# A minibinder on the strands of Cfp30B

A tryptophan marks this site on Cfp30B, the 27 kDa antigen of Mycobacterium. It sits among other aromatic side chains on a surface of β-strands bordered by loops, and an 85-residue helical minibinder is modelled against it.

Target sequence: MIGEAGSPVWHQLTTRDYRSVIDFYRQVFGWRTEQISDTDEFCYTTAWFDDQQLLGVMDGSSCLPEGVPSNWTIFFGAEDVDETLRVICDNGGSVVRAAENTPYGRLAAAADPMGVVFNLSSLQA

Starting binder: GEEEEAEAEAALRELLDAVDSEENKEKIRRLYRAIRRNHDRFFKKGDPDAPYIIRAMWQIVQILARLLTEEEQPLLRRWYRLAIQ

Folding the sequences together gives this model.
């Protein structure tokens, strides 16, 4: 896990074409993948880079709204998610989803001043 | 526990009762089934893959919230918070 504040700590592809897109990235980049959930309700695969998993691919075919394309999202690390949200707002960004605790970290979503959404994840969870 | 599960189930019923769209109800039910199928593996047992699953399901909640009204969104988030305990 990349553990510095402000660095990307996770990347997620949400896709309507789960199996084909995994095959595409395996062919293009040689990704070494591990499918960690394979159920009708939830399919998820991670990719290994040396001894780190840095990204996941989620089947979004049953949750993505009509007209919303498959997309990449980024989680940036923050030492203090709440303070980072305050700084985002002071600099023209906005809160998209208020911070909440999970068993494995404090997560939030925000947007830059142009409306581009990104996520935050605590480093200390 | 039995008490936490009952509270999550009650929150789910309240959420589903409030949501008008059958399509959106089904999306919520699919997330519920995903959480239940993975609960012991990913939320309580320290599975090394659990952080990835939690981020993914958290993201599904964010996607679904965009489909819901401002009044429905807090119900979704409350239910999810209870469901992952």
């Amino acid at each position: 896990m990349i553990g510095e504040a402000g660095s990307p700590v996770w990347h997620q592809l949400t896709t309507r074409d789960y199996r084909s897109v995994i095959d595409f990235y395996r062919q293009v980049f040689g990704w070494r993948t591990e499918q960690i959930s394979d159920t009708d309700e939830f399919c998820y695969t991670t990719a290994w880079f040396d001894d780190q998993q840095l990204l996941g691919v989620m089947d979004g075919s049953s949750c993505l709204p009509e007209g919303v394309p498959s997309n990449w999202t980024i989680f940036f690390g923050a030492e203090d998610v709440d303070e980072t949200l305050r700084v985002i707002c002071d600099n023209g960004g906005s809160v998209v989803r208020a911070a909440e605790n999970t068993p494995y970290g404090r997560l939030a979503a925000a947007a830059d001043p142009m409306g581009v959404v990104f996520n935050l994840s605590s480093l200390q969870a | 526990g039995e008490e936490e599960e009952a509270e999550a189930e009650a929150a789910l019923r309240e959420l589903l009762d409030a949501v008008d769209s059958e399509e959106n109800k089904e999306k919520i039910r699919r997330l519920y089934r995903a959480i239940r199928r993975n609960h012991d593996r990913f939320f309580k047992k320290g599975d090394p893959d659990a952080p990835y699953i939690i981020r993914a399901m958290w993201q599904i909640v964010q996607i679904l919230a965009r489909l819901l009204t401002e009044e429905e969104q807090p119900l979704l988030r409350r239910w999810y918070r209870l469901a992952i305990q």

That tryptophan is target W10. Binder helix 3 runs across the strands, while helix 2 lies along the target loop carrying D40 and E41. Substitutions always refer to the binder, and each round is made on the current lead, initially the starting design. All structures and outcomes here are computed, with the modelled interface judged in place of any measurement.

## Round 1: K27G, D49N, R77K

The predicted outcome of K27G, D49N and R77K is a loss in target engagement. N49 still rests on target I36 and removes a like-charge pairing with target E34, while K77 withdraws from target R97. Both look helpful, but G27 gives up a hydrogen bond to the backbone of target S62, and binder R33 loses its salt bridge to target E41. Those losses may outweigh the electrostatic relief.

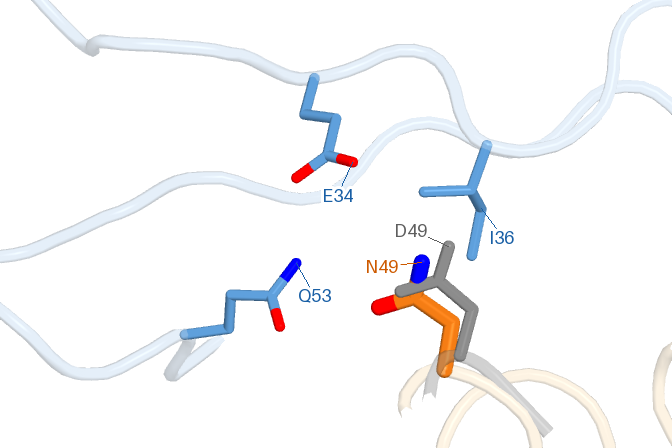
D49N beside target E34, I36 and Q53, with the old side chain gray, the new one orange and target residues blue. Throughout, dashed lines are the polar contacts of just the one model drawn; the text goes by what most predictions agree on, which may be fewer bonds.

## Round 2: R33Q, A34L

The binder bearing R33Q and A34L underperforms the current lead in the prediction. L34 adds contact with target E41 to the one alanine made with target F42. However, Q33 abandons the salt bridge to E41, and binder R30 loses its hydrogen bond to the target D40 backbone. Extra hydrophobic bulk seems a poor exchange for polar contacts along this acidic loop.

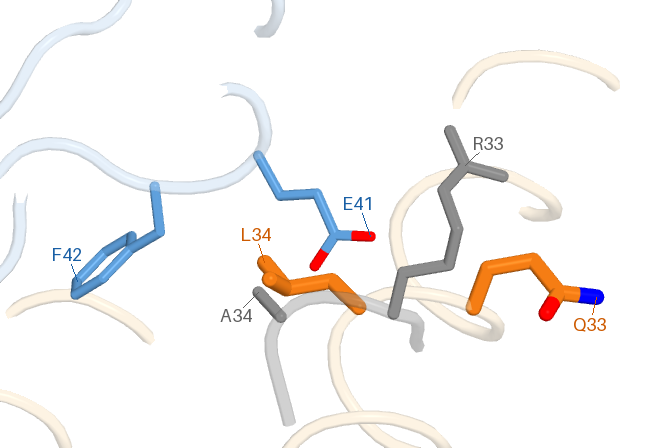
A34L and R33Q with target E41 and F42.

## Round 3: Y52I, R55W, A56Y, W58Y

Modelled with the target, the Y52I, R55W, A56Y, W58Y variant appears to be a much weaker binder. W55 and Y56 extend their contacts, but I52 drops the hydrogen bond to target Q53. Y58 keeps target R97, L107 and A108 while losing F75, E100 and N119, which the broader indole reached. Shrinking that ring is a plausible cost, though the substitutions cannot be separated.

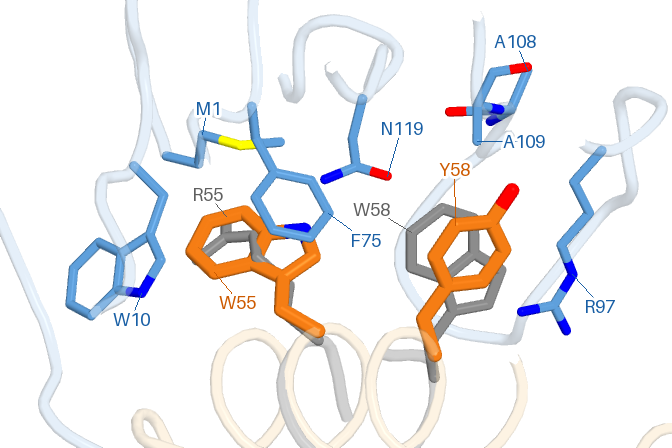
W58Y and R55W among target W10, F75, R97, A108 and A109.

## Round 4: R37K, D49E, M57I

For R37K, D49E and M57I, the computed result is essentially no change, so the lead stays. K37 preserves the salt bridge to target E41, E49 remains near the like charge of target E34, and I57 takes over methionine's contact with target F42. Each position keeps its chemical character, which probably explains the tolerance.

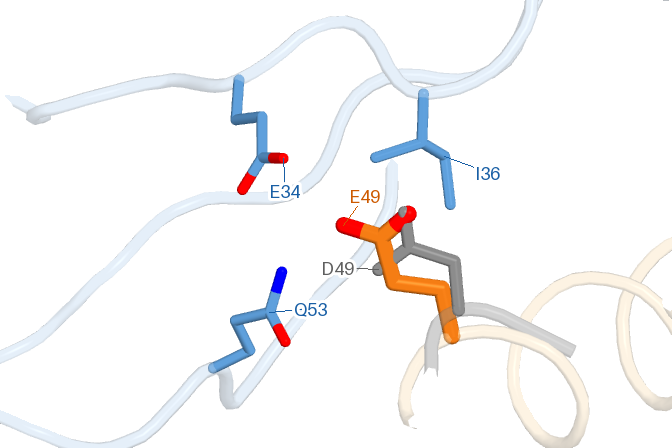
D49E near target E34, I36 and Q53.

## Round 5: K27Y, I53W, A56M, Q62W

With K27Y, I53W, A56M and Q62W, the binder is predicted to fall far behind the lead. I53 was nestled against target I36, F42 and Y44, whereas W53 only grazes target S37. Y27 trades the hydrogen bond to target S62 for contact with C63. M56 and W62 gain packing, but several helix 2 contacts disappear, suggesting that the combined bulk disturbs how the helices sit.

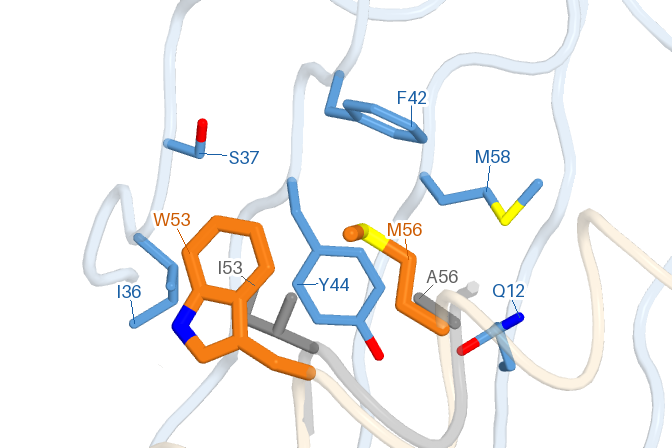
A56M and I53W with target I36, S37, F42, Y44 and M58.

## Round 6: K27D, Y52M, R55G

The K27D, Y52M, R55G variant looks far weaker in the model. It cannot be placed on the target with confidence, so its contacts cannot be read. The original Y52 and R55 both lay against target W10, and K27 bonded to the target S62 backbone. Changing them together, with a helix-destabilizing glycine at 55, may remove too much support.

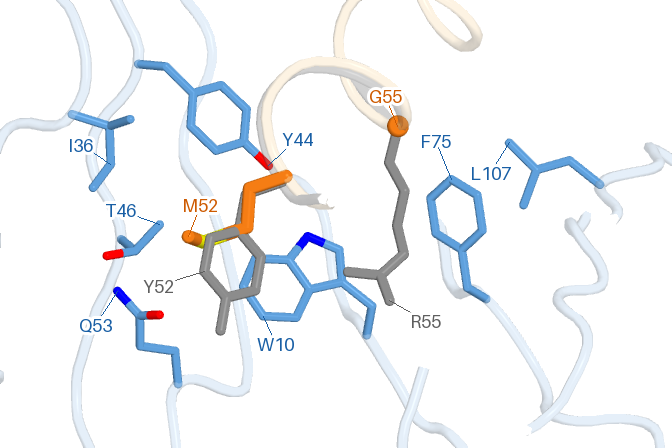
Y52M and R55G with target W10, I36, Y44, T46, Q53 and F75.

## Round 7: F43W, I53A

F43W and I53A leave predicted engagement about where it was, and neither is kept. Either aromatic residue at 43 merely brushes target P103. A53 retains target F42 but lets go of I36 and Y44, apparently at little cost. Position 53 thus seems to tolerate a small side chain.

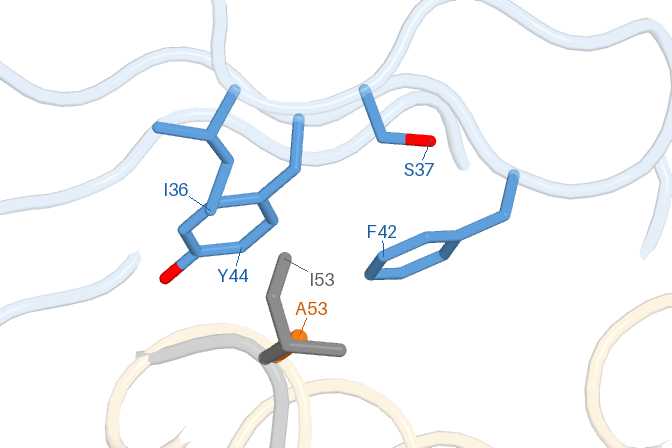
I53A against target I36, F42 and Y44.

## Round 8: F43R, Y52P, Q62D

The binder carrying F43R, Y52P and Q62D outperforms the lead in the prediction, and all three substitutions go forward. D62 turns a glancing contact into a salt bridge with target R97, an appealing explanation that is not tested alone. P52, near the start of helix 3 where proline is readily accommodated, loses target I36 and Q53 but packs against W10, Y44 and T46. R43 makes no lasting contact. Meanwhile, binder Q59 shifts its hydrogen bonding from target N119 to Q12 and T73.

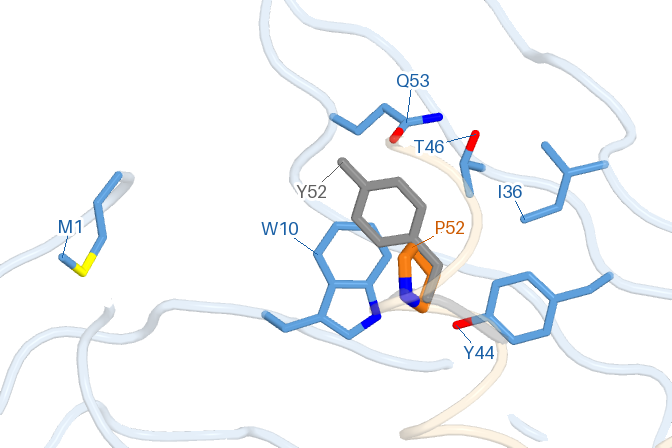
Y52P with target W10, I36, Y44, T46 and Q53.

## Round 9: F42Y, D47L, Q59V

In the modelled complex, the F42Y, D47L, Q59V variant seems a weaker binder than the new lead. V59 keeps target F75 but cannot hydrogen-bond to Q12 or T73, and binder P52 slips off target Y44 and T46. Y42 gains a backbone hydrogen bond to target Y104. Position 47 has no steady target contact either way, so any effect there is probably indirect. The loss cannot be assigned to one substitution.

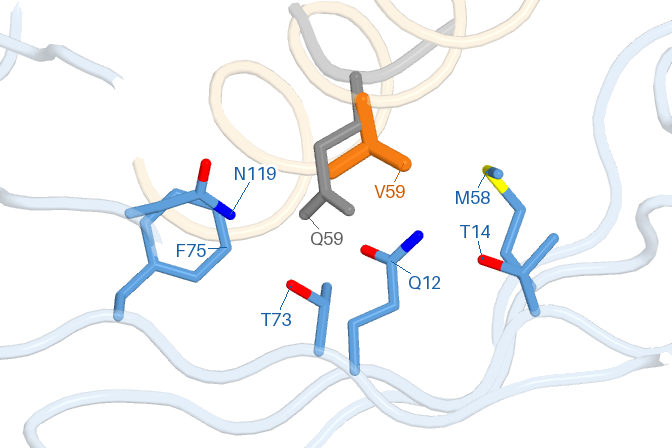
Q59V among target Q12, T73 and F75.

## Round 10: R30N, R41N, K44F

The predicted effect of R30N, R41N and K44F is a large loss. The original residues hydrogen-bonded to target D40, I36 and Y104, respectively. N30 now bonds to target E41 and S62, N41 turns to Y104, and F44 disengages. Although new hydrogen bonds form, the binder sheds positive charge against an acidic target, which may be the greater cost.

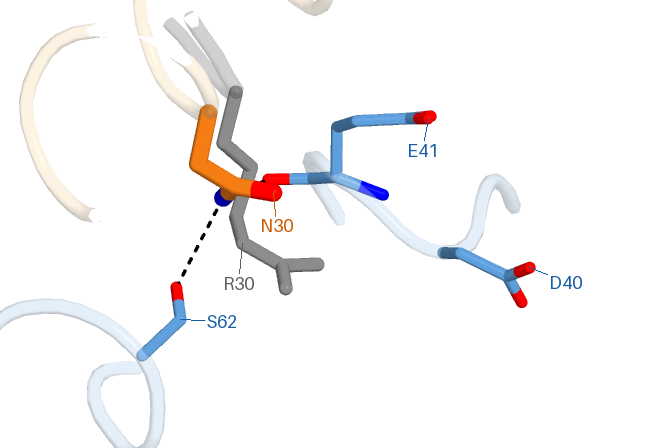
R30N beside target D40, E41 and S62.

## Round 11: R30H, K44R, I53S, R81K

The design with R30H, K44R, I53S and R81K is computed to do far worse than the lead. H30 keeps the bond to the target D40 backbone and adds contacts with E41 and S62, and R44 preserves the bond to target Y104. S53 loses target I36, as the tolerated alanine did. K81 gives up the salt bridge to target E100. That loss, and a second replacement of the charged R30, are reasonable suspects.

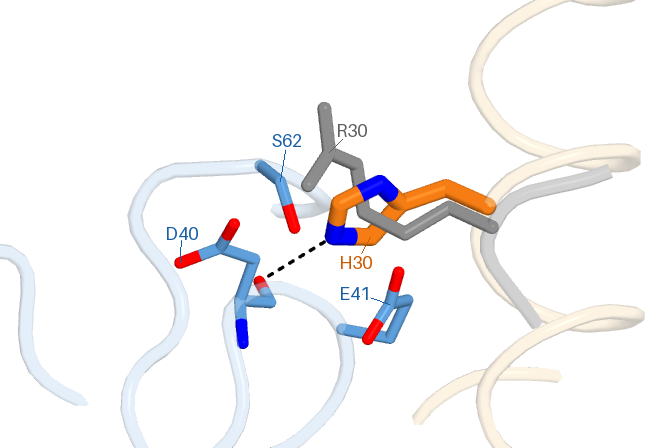
R30H with target D40, E41 and S62.

## Round 12: R55D, Q59R

The R55D, Q59R variant appears to bind more weakly in the model. D55 still touches target F75 but no longer reaches W10, and it brings a carboxylate to an aromatic surface. R59 lies against target Q12 and T73 without glutamine's hydrogen bonds and leaves F75. Both charges seem poorly matched to this part of the sheet.

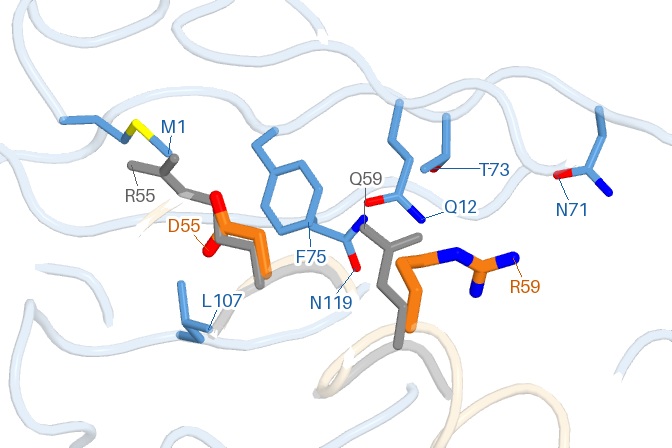
Q59R and R55D near target Q12, T73, F75 and L107.

## Round 13: N38D, A50D, Q59N

N38D, A50D and Q59N bring a large drop in predicted engagement. The shorter N59 only skims target Q12, T73 and F75, forming no hydrogen bonds. D50 gains a hydrogen bond to target Y104, but binder K44 loses its own, and D38 stays at the fringe of target F42. Poor contact at 59 and added negative charge could both contribute.

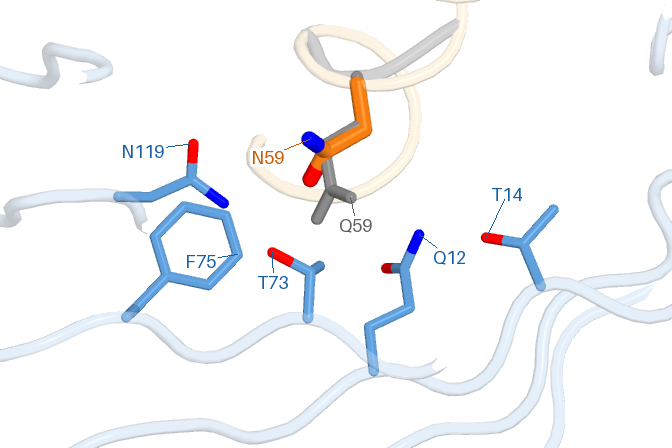
Q59N with target Q12, T73, F75 and N119.

## Round 14: P51R, Q59V

The binder bearing P51R and Q59V is predicted to surpass the lead, and it takes over. R51 keeps proline's packing on target Y104 and adds a hydrogen bond to its backbone. V59 forgoes glutamine's hydrogen bonds but packs on target Q12 and F75. Binder R55 and W58 also gain bonds to target S121 and N119, respectively. Since Q59V was part of a loss in round 9, its companions evidently matter, and R51 may be the helpful one here.

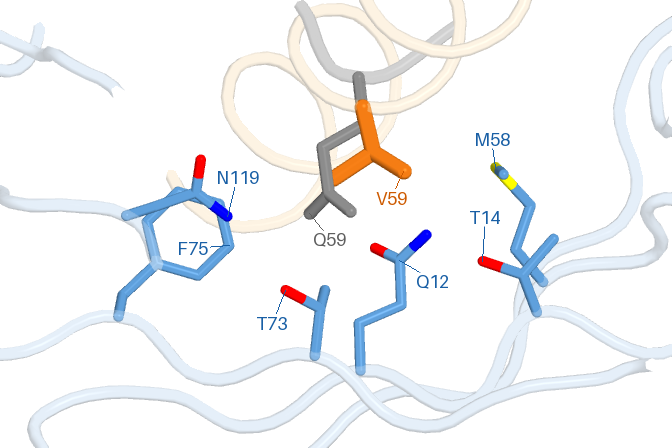
Q59V beside target Q12, M58, T73 and F75.

## Round 15: A50G, I60M

The modelled A50G, I60M variant seems no different as a binder and is not adopted. Without alanine's methyl group, G50 has only slight contact with target Y104. M60 covers target F42 and M58 just as isoleucine did. The methyl at 50 appears dispensable, and either hydrophobic side chain seems to suit 60.

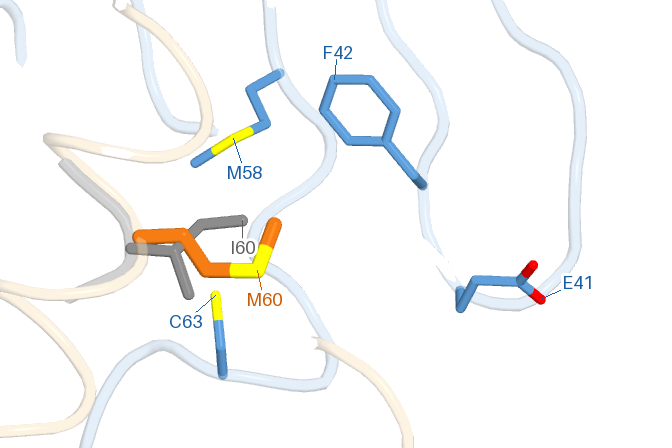
I60M against target F42, M58 and C63.

## Round 16: A50G, I60M, I63N

With A50G, I60M and I63N, predicted engagement is again about unchanged, and the lead stands. G50 behaves as before, and M60 also reaches target C63. N63 maintains isoleucine's contacts with target C63, L64 and P65. Only I63N distinguishes this design from the previous one, so a neutral polar residue appears acceptable against that loop.

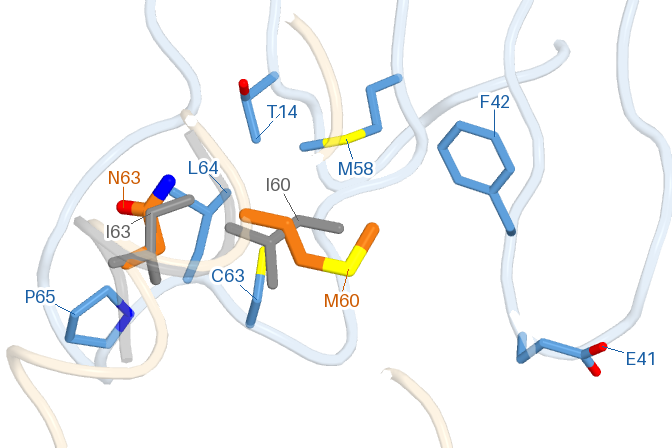
I63N and I60M with target F42, M58, C63, L64 and P65.

## Round 17: A50S, I60L, I63E

The design carrying A50S, I60L and I63E falls short of the lead in the prediction. S50 stays on target Y104, and L60 packs on target F42, M58 and C63. E63 keeps target C63 and L64 but loses P65. Given that asparagine was tolerated, a charge against this largely nonpolar stretch is the likeliest problem, though it is not isolated.

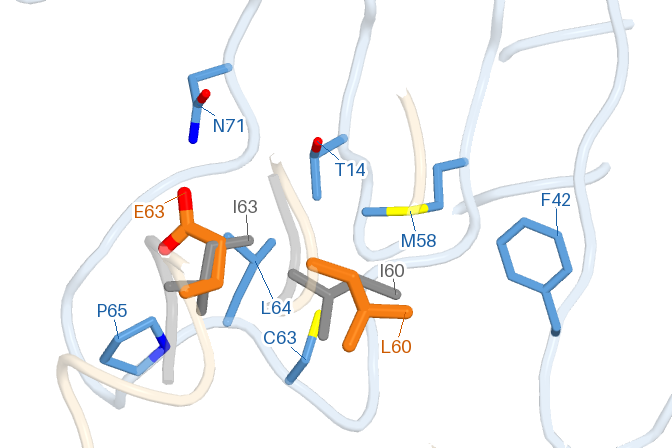
I63E and I60L near target F42, M58, C63, L64 and P65.

## Round 18: R43I, A50G, R55F, I63N

The R43I, A50G, R55F, I63N variant looks stronger in the model, and all four substitutions are kept. F55 replaces arginine's hydrogen bond to target S121 with packing across W10, F75, L107 and S121. I43 just grazes target P103, G50 loosens contact with Y104, and N63 holds the C63 to P65 loop. Binder K45 and D49 gain hydrogen bonds to target P103 and Q53, while R51 loses its bond to Y104.

Because A50G and I63N appeared neutral earlier, F55 on this aromatic patch is the most plausible source of the gain. Aromaticity is no guarantee, however, since W55 belonged to a much weaker design in round 3.

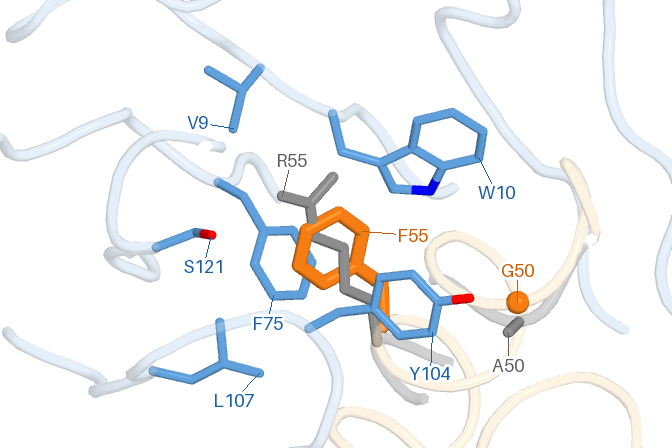
R55F and A50G with target W10, F75, Y104, L107 and S121.

## The resulting design

The round 18 design is the best overall, with a confidently modelled interface and far better predicted binding than the start. Relative to the starting binder, it carries F43I, A50G, P51R, Y52P, R55F, Q59V, Q62D and I63N.

Final binder: GEEEEAEAEAALRELLDAVDSEENKEKIRRLYRAIRRNHDRFIKKGDPDGRPIIFAMWVIVDNLARLLTEEEQPLLRRWYRLAIQ

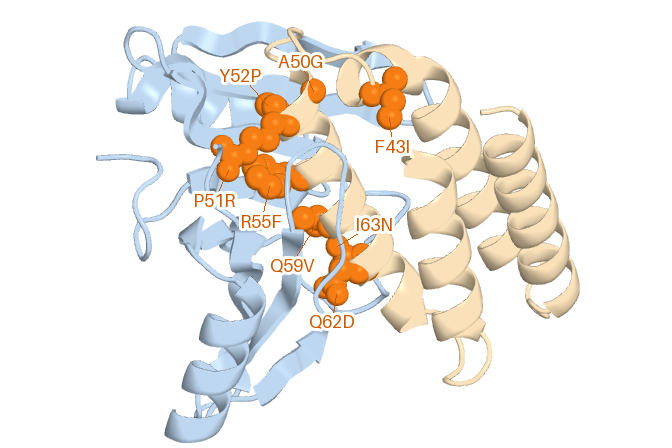
The whole final complex, with the target pale blue, the binder pale orange and the side chains that differ from the start as orange spheres.

## What this target wants

The predictions favor a largely hydrophobic face on binder helix 3. F55 covers target W10, F75 and L107, and W58 spans target F75, R97 and L107. Compact P52, A56 and V59 fit around them, while I54 meets target T102 to Y104. Position 60 accepts isoleucine or methionine against target F42 and M58, position 53 isoleucine or alanine, and position 63 isoleucine or asparagine.

Around the rim, the models favor long basic side chains: binder R30 at target D40, arginine or lysine at 37 for target E41, R51 along target Y104, and R81 at target E100. Aspartate at 62 arrived with an improvement, but its salt bridge to target R97 is not a steady feature of the final model.

The computed losses argue against stripping those basic residues, crowding positions 53 and 56, shrinking W58, or placing acids at 55 and 63. Glycine at 55 and asparagine or arginine at 59 also appear only in designs predicted to be weaker. Because the substitutions came in groups, these preferences remain inferences from the models.